The target was single-stranded DNA-binding protein from Porphyromonas.

Target sequence: MYYNKAILIGFVGADPSVHYSRRGTCQASLRLATSVPGYTKRDGTQIPDRTEWHTVVIFGTLAQFVERWVRKGSHLLVEGEIRYNSYTDRQGQVHARTEIWADKVTFVDRPKQSSGQESASPRPAAEQSVSPSDPSDATSVGDNGISYKSRSNG

Starting binder: GVSYEEVVRMLYLLFASNEQLREPLRRQGLTIEQAAREFAASLSPREREEFARWFERNYPELAQ

Modelled complex:
């Protein structure tokens, strides 16, 4: 018996990348940012904010929904399993890539203090500063430049 | 099975319940009903069932 689960709450950093397979299965990829605020220790040491970027991969009908309605700045709860992949670039270098293969994606800004009036965009600081310098932020699981003409119809 | 109208109702509830979806609707020039019907129409019968299971898992409080 094995167990593999990741649970993430964060902000989407770029519009999703989408790819359709030969069988017509939709696959979407997101970059999701999670942040831990910094603090000052008792001895005066300052611990900075820390942001981690996650590659989230989604399949099937949920991916179709994600393509249409999830965008940069969406605030999501994601559950899925952790997958470790590697690939070899043109120079022969091996690169690791960790993916979260999602089976649950929900919008977080339910009720309470969040108001629809403010959800037109995420908090500016989160959007501007959640992106560490990572040139692969925009890369995703699918083929670059995917243009889909029509969705799979049943 | 899950009918077209059942999927439309699920989508309507989803769009109506999530404020984050209002801006994308406005940018696309769609009402909630139009968006719900358009997306539901794009699904095959099998995809409707997949969507319904996803909706029940992800939004159990909205599912009836």
């Amino acid at each position: 018996m094995y167990y593999n689960k990741a649970i993430l709450i964060g902000f989407v950093g770029a519009d999703p990348s989408v790819h359709y397979s030969r069988r017509g299965t939709c696959q979407a990829s997101l970059r999701l940012a999670t942040s831990v605020p910094g603090y000052t220790k008792r001895d005066g040491t300052q611990i900075p904010d820390r942001t981690e970027w996650h590659t989230v991969v989604i399949f099937g009908t949920l991916a179709q929904f994600v393509e249409r309605w999830v965008r940069k700045g969406s605030h999501l709860l994601v559950e899925g399993e952790i997958r470790y992949n590697s690939y070899t670039d043109r120079q022969g270098q091996v690169h690791a890539r960790t993916e979260i293969w999602a089976d649950k994606v929900t919008f977080v800004d339910r009720p309470k203090q969040s108001s629809g009036q403010e959800s037109a965009s995420p908090r500016p600081a989160a959007e501007q500063s959640v992106s560490p310098s990572d040139p692969s932020d925009a890369t995703s699981v699918g083929d670059n430049g995917i243009s889909y003409k029509s969705r799979s119809n049943g | 099975g899950v009918s077209y109208e059942e999927v439309v109702r699920m989508l309507y509830l989803l769009f109506a319940s999530n404020e984050q979806l209002r801006e994308p609707l406005r940018r696309q020039g769609l009402t909630i009903e139009q968006a719900a019907r358009e997306f539901a129409a794009s699904l095959s019968p099998r995809e409707r069932e997949e969507f319904a299971r996803w909706f029940e898992r992800n939004y159990p409080e909205l599912a009836q």

All structures and binding effects described here, however reasonable, were computed rather than measured.

The first mutant, L11A+F15R, altered binder helix 1, where L11 rested on target F65 and F15 on target W69. Predicted binding was far weaker than for the starting design, which remained the parent. No reliable complex emerged. Shrinking one hydrophobic side chain and giving the other a charge probably left the target's aromatic rings poorly covered, though the two effects could not be separated.

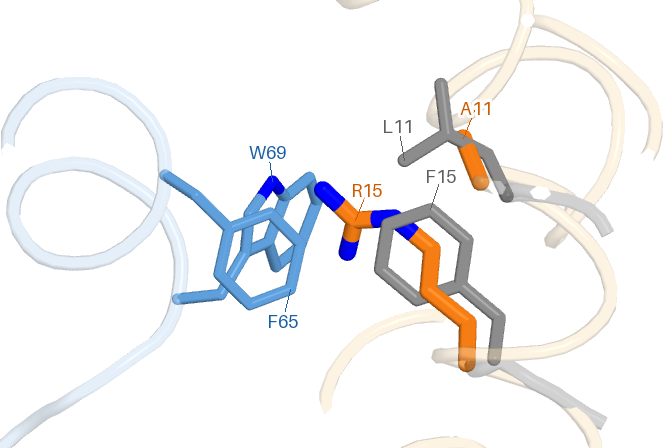
L11A+F15R laid onto the parent's pose near target F65 and W69, with old side chains gray, new ones orange and target residues blue. Each close-up shows one of several predicted models, with close polar atoms joined by dashes; the text counts only contacts that most of the models share.

L25F+S42K replaced a helix 2 leucine that lay against target W69 and a helix 3 serine that grazed target Q64. The pair was predicted to weaken binding greatly. The mutant could not be placed with confidence; crowding beside W69 was one possible cause, but the lysine may also have contributed.

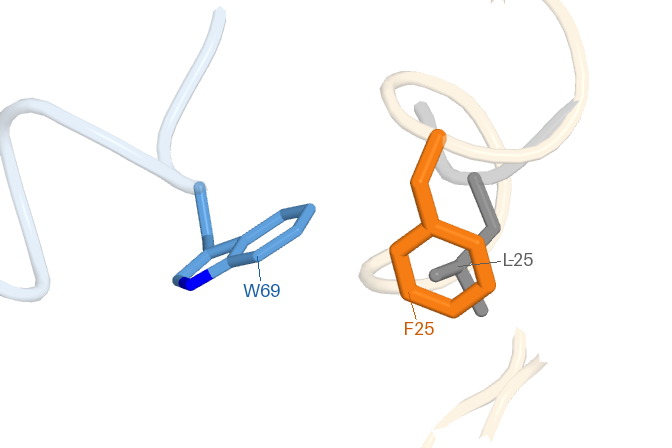
L25F beside target W69.

In helix 4, E50W replaced a glutamate that packed against target T61 and hydrogen-bonded to both its backbone and side chain. The mutation was predicted to diminish binding. Tryptophan touched target T61 and L62 without making either bond, binder L43 and F51 slipped off T61, and binder N58 lost its hydrogen bond to the target V105 backbone. Extra nonpolar surface apparently did not repay these losses.

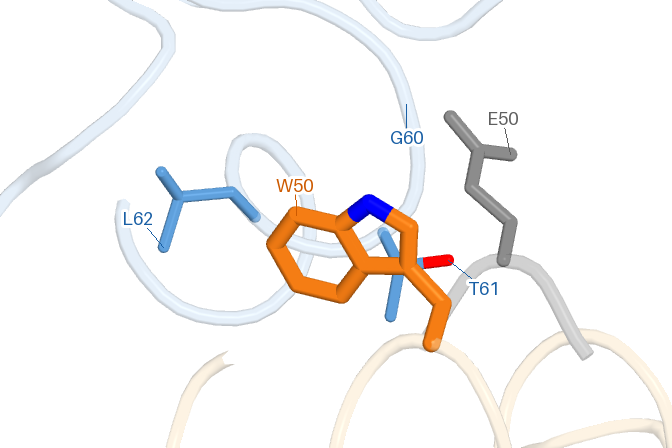
E50W with target G60, T61 and L62.

P24I exchanged a helix 2 proline that leaned on target W69. Predicted binding was stronger, and this mutant became the parent. Isoleucine kept the W69 contact and also reached target R71. Around target T61, binder E47 gained packing, while F51 lost it and E50 gave up a hydrogen bond. The larger side chain probably covered the tryptophan better, and removing proline may have steadied the helix.

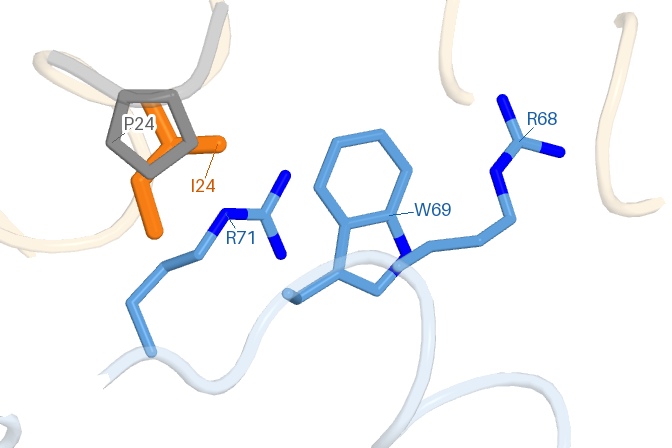
P24I with target R68, W69 and R71.

F15A+F51Y altered two binder phenylalanines: F15 sat against target W69, while F51 only skimmed target T61, L62 and F65. Together the mutations were predicted to diminish binding sharply. No dependable pose was found. Loss of the ring beside W69 was a plausible cause, although this mutant alone could not apportion the effect.

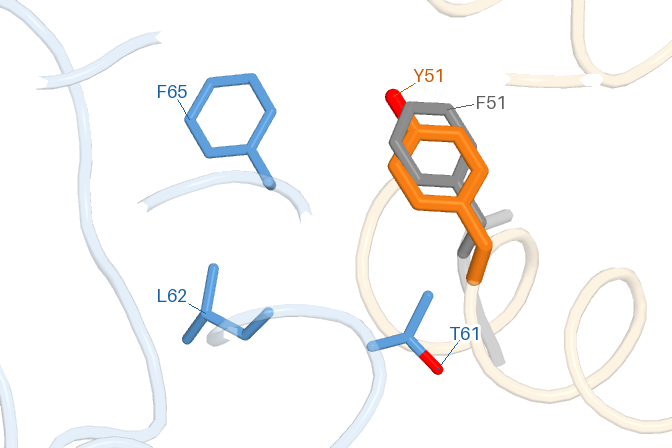
F51Y near target T61, L62 and F65.

Q20E changed a helix 2 glutamine that hydrogen-bonded to the backbone of target H75 and touched target F107 and D109. Predicted binding was much weaker than the parent's. Glutamate still bonded to the H75 backbone and met F107, but contacted target S74 in place of D109. A negative charge was probably costly so near that aspartate, particularly if partly shielded from water.

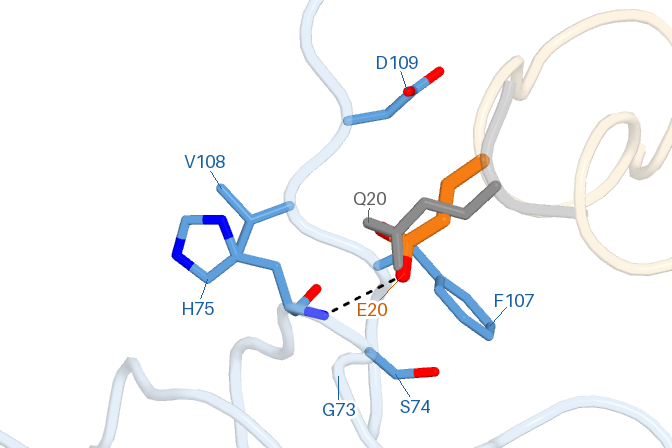
Q20E among target G73, S74, H75, F107, V108 and D109.

F39V shortened a helix 3 residue whose ring spanned target Q64, F65 and R68. It was predicted to weaken binding severely, and the binder's placement became uncertain. Valine was probably too short to fill the space against the target helix, and its branched side chain is also less suited to a helical backbone.

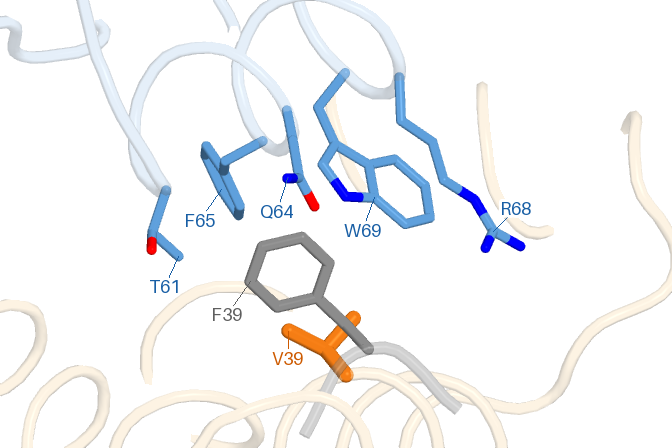
F39V with target T61, Q64, F65, R68 and W69.

Q28W put tryptophan in place of a helix 2 glutamine that brushed target R68, W69 and R71. The result was far weaker predicted binding. With no trustworthy pose, contacts could not explain the loss, though a bulky ring may simply not have fitted where a flexible polar side chain did.

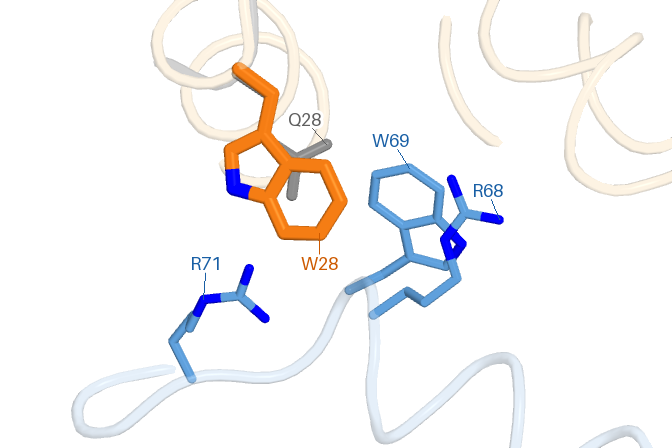
Q28W laid onto the parent's pose beside target R68, W69 and R71.

W54K+R57L changed two helix 4 residues: W54 packed against target L62, F65 and V105, and R57 formed a salt bridge with target D103. The combination was predicted to boost binding and joined P24I in the parent. K54 only grazed target T61, as L57 did target K104, but binder E50 regained its hydrogen bond to T61 and F51 its packing there. Removing bulk may have let the helix settle more favorably, although neither mutation could take the credit from this comparison.

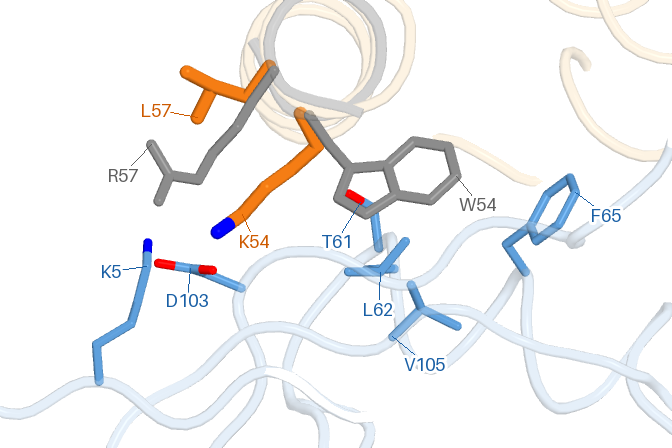
W54K+R57L with target K5, T61, L62, F65, D103 and V105.

F51L substituted an aliphatic side chain for the binder ring now resting on target T61. Predicted binding became weaker. Leucine still touched T61 and added a hydrogen bond to it through its own backbone, but binder F39 lost contact with target W69. An aromatic ring at position 51 may have helped support the neighboring packing.

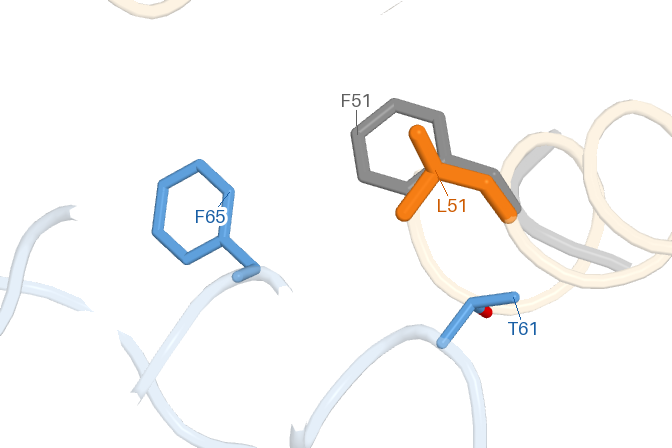
F51L beside target T61 and F65.

F39A+Y59N removed two binder rings, one lying across target Q64, F65, R68 and W69, the other in a loop against target T106. This mutant was predicted to diminish binding greatly, and it yielded no convincing complex. The result agreed with the need for a large residue suggested by F39V, but the share of Y59N remained unknown.

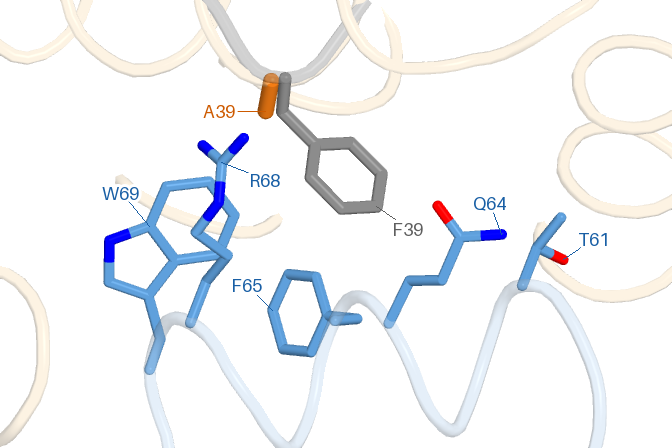
F39A laid onto the parent's pose with target T61, Q64, F65, R68 and W69.

L14I+K54W changed a helix 1 leucine that packed against target F65 and the lysine that skimmed target T61. Predicted binding was weaker than the parent's. Isoleucine scarcely reached F65, the restored tryptophan lay on target L62 and F65, and binder E50 lost its bond to the T61 backbone. Either looser packing at position 14 or renewed bulk at 54 could have been responsible.

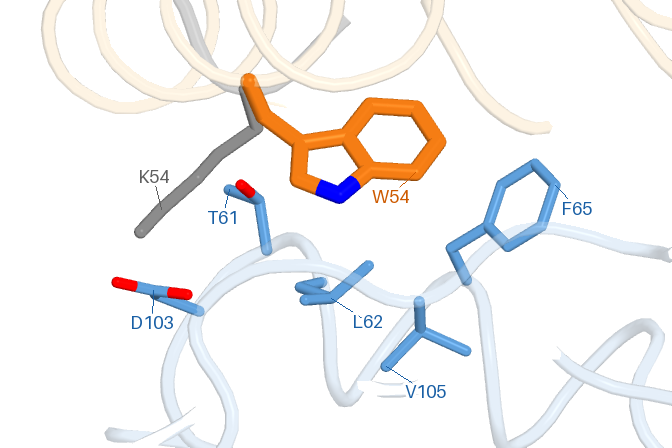
K54W with target T61, L62, F65, D103 and V105.

F51Y, now on its own, added a hydroxyl to the binder ring touching target T61. It was predicted to strengthen binding and was carried into the parent. Tyrosine packed against T61 just as phenylalanine had, so the contacts did not explain the gain; a more polar ring may have suited this site. The result pointed to F15A as the likelier liability in F15A+F51Y, although the parent had since changed.

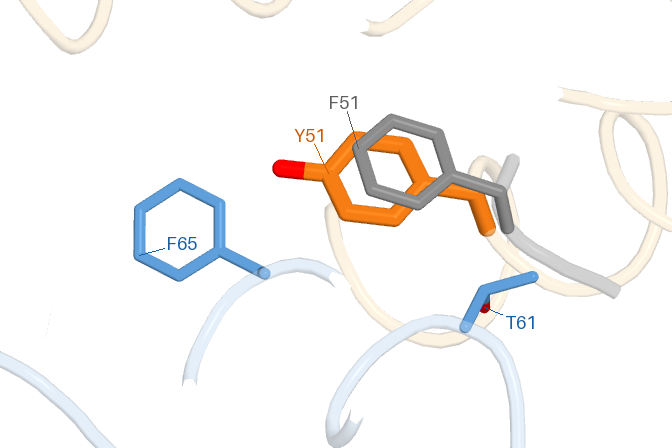
F51Y beside target T61 and F65.

K54W+L57R restored two starting residues, replacing a lysine that lightly touched target T61 and D103 and a leucine that brushed target K104. The reversal was predicted to weaken binding markedly. Tryptophan met target L62 and arginine recovered its salt bridge with D103, but binder N58 lost a hydrogen bond to the D103 backbone. The recovered side-chain contacts seemed to come at the expense of a better fit along the target strand.

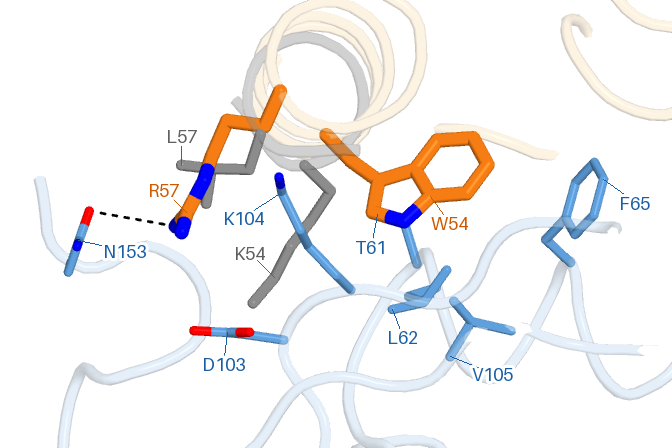
K54W+L57R with target T61, L62, F65, D103, K104, V105 and N153.

N58D replaced the helix 4 asparagine that bonded to the backbones of target D103 and V105 and lay against target K104 and T106. Predicted binding was far weaker. Aspartate kept the packing but neither hydrogen bond, and binder Y51 came away from target T61. Unlike an amide, a carboxylate cannot donate hydrogen bonds to backbone carbonyls, which probably accounted for the loss.

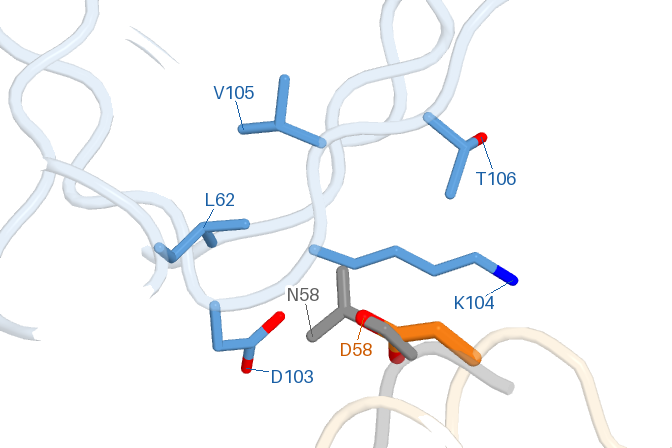
N58D with target L62, D103, K104, V105 and T106.

K54W alone exchanged the binder lysine that hardly touched target T61 and D103. This single mutation was predicted to diminish binding steeply. Tryptophan packed against target L62, but binder E50 lost a hydrogen bond to T61, Y51 lost its packing there, and I24 parted from target F107. With position 54 isolated, lysine was clearly preferred in this parent, perhaps because the large ring shifted the binder away from its other contacts.

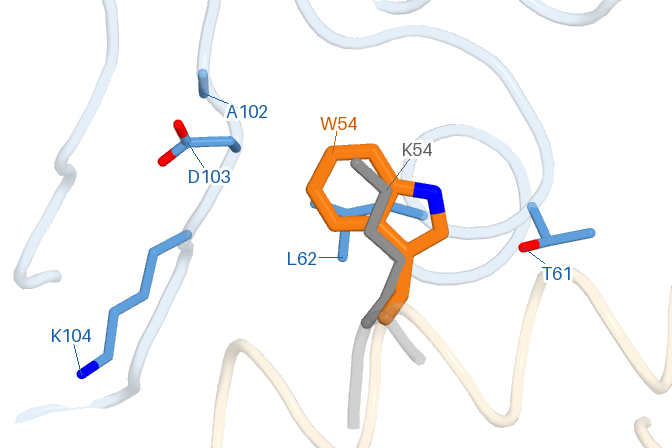
K54W with target T61, L62, A102, D103 and K104.

E19L replaced a helix 2 glutamate at the fringe of target loop residues D109, R110 and P111. Predicted binding was essentially unchanged, and the parent was kept. Leucine hydrogen-bonded to D109 through its own backbone, which requires no particular side chain, so this position probably contributed little.

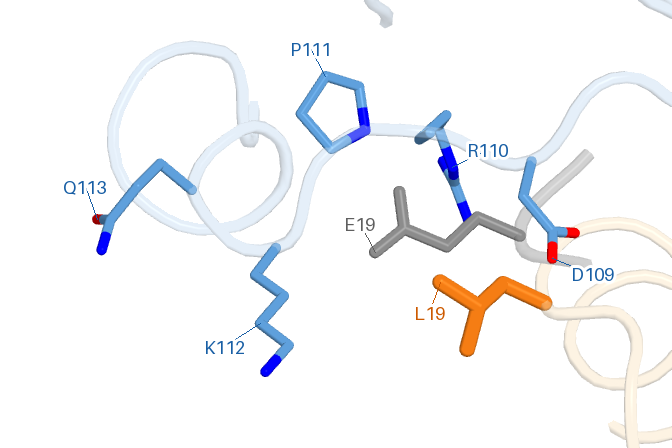
E19L near target D109, R110, P111, K112 and Q113.

The best design overall carried P24I+F51Y+W54K+R57L. Its predicted binding was far stronger than that of the starting binder, and its interface was modelled with confidence.

Final binder: GVSYEEVVRMLYLLFASNEQLREILRRQGLTIEQAAREFAASLSPREREEYARKFELNYPELAQ

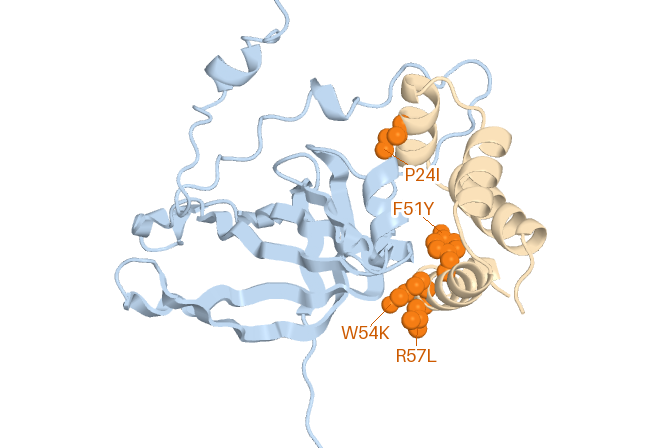
The final complex, with the target pale blue, the binder pale orange and side chains that differ from the start as orange spheres.

The predictions favored a binder that covered target F65 and W69 with closely fitting hydrophobic side chains. Binder L11 and L14 met F65; F15, I24 and L25 met W69; and L21 and F39 touched both. Single mutations supported isoleucine over proline at 24 and a large ring over valine at 39, whereas the evidence for 11, 14, 15 and 25 came only from paired changes and modelled contacts.

Around this core, the favored binder had neutral amides at 20 and 58 to hydrogen-bond with the target backbone, and glutamate at 50 and an aromatic residue, preferably tyrosine, at 51 against target T61. Binder E38 also formed a salt bridge with target R68, though it was never varied. Lysine at 54, accompanied by leucine at 57, was favored despite making little contact. The predictions argued against shrinking the core residues, placing acids at 20 or 58, and putting tryptophan at 28, 50 or 54: added bulk was of no help when it unsettled the rest of the interface.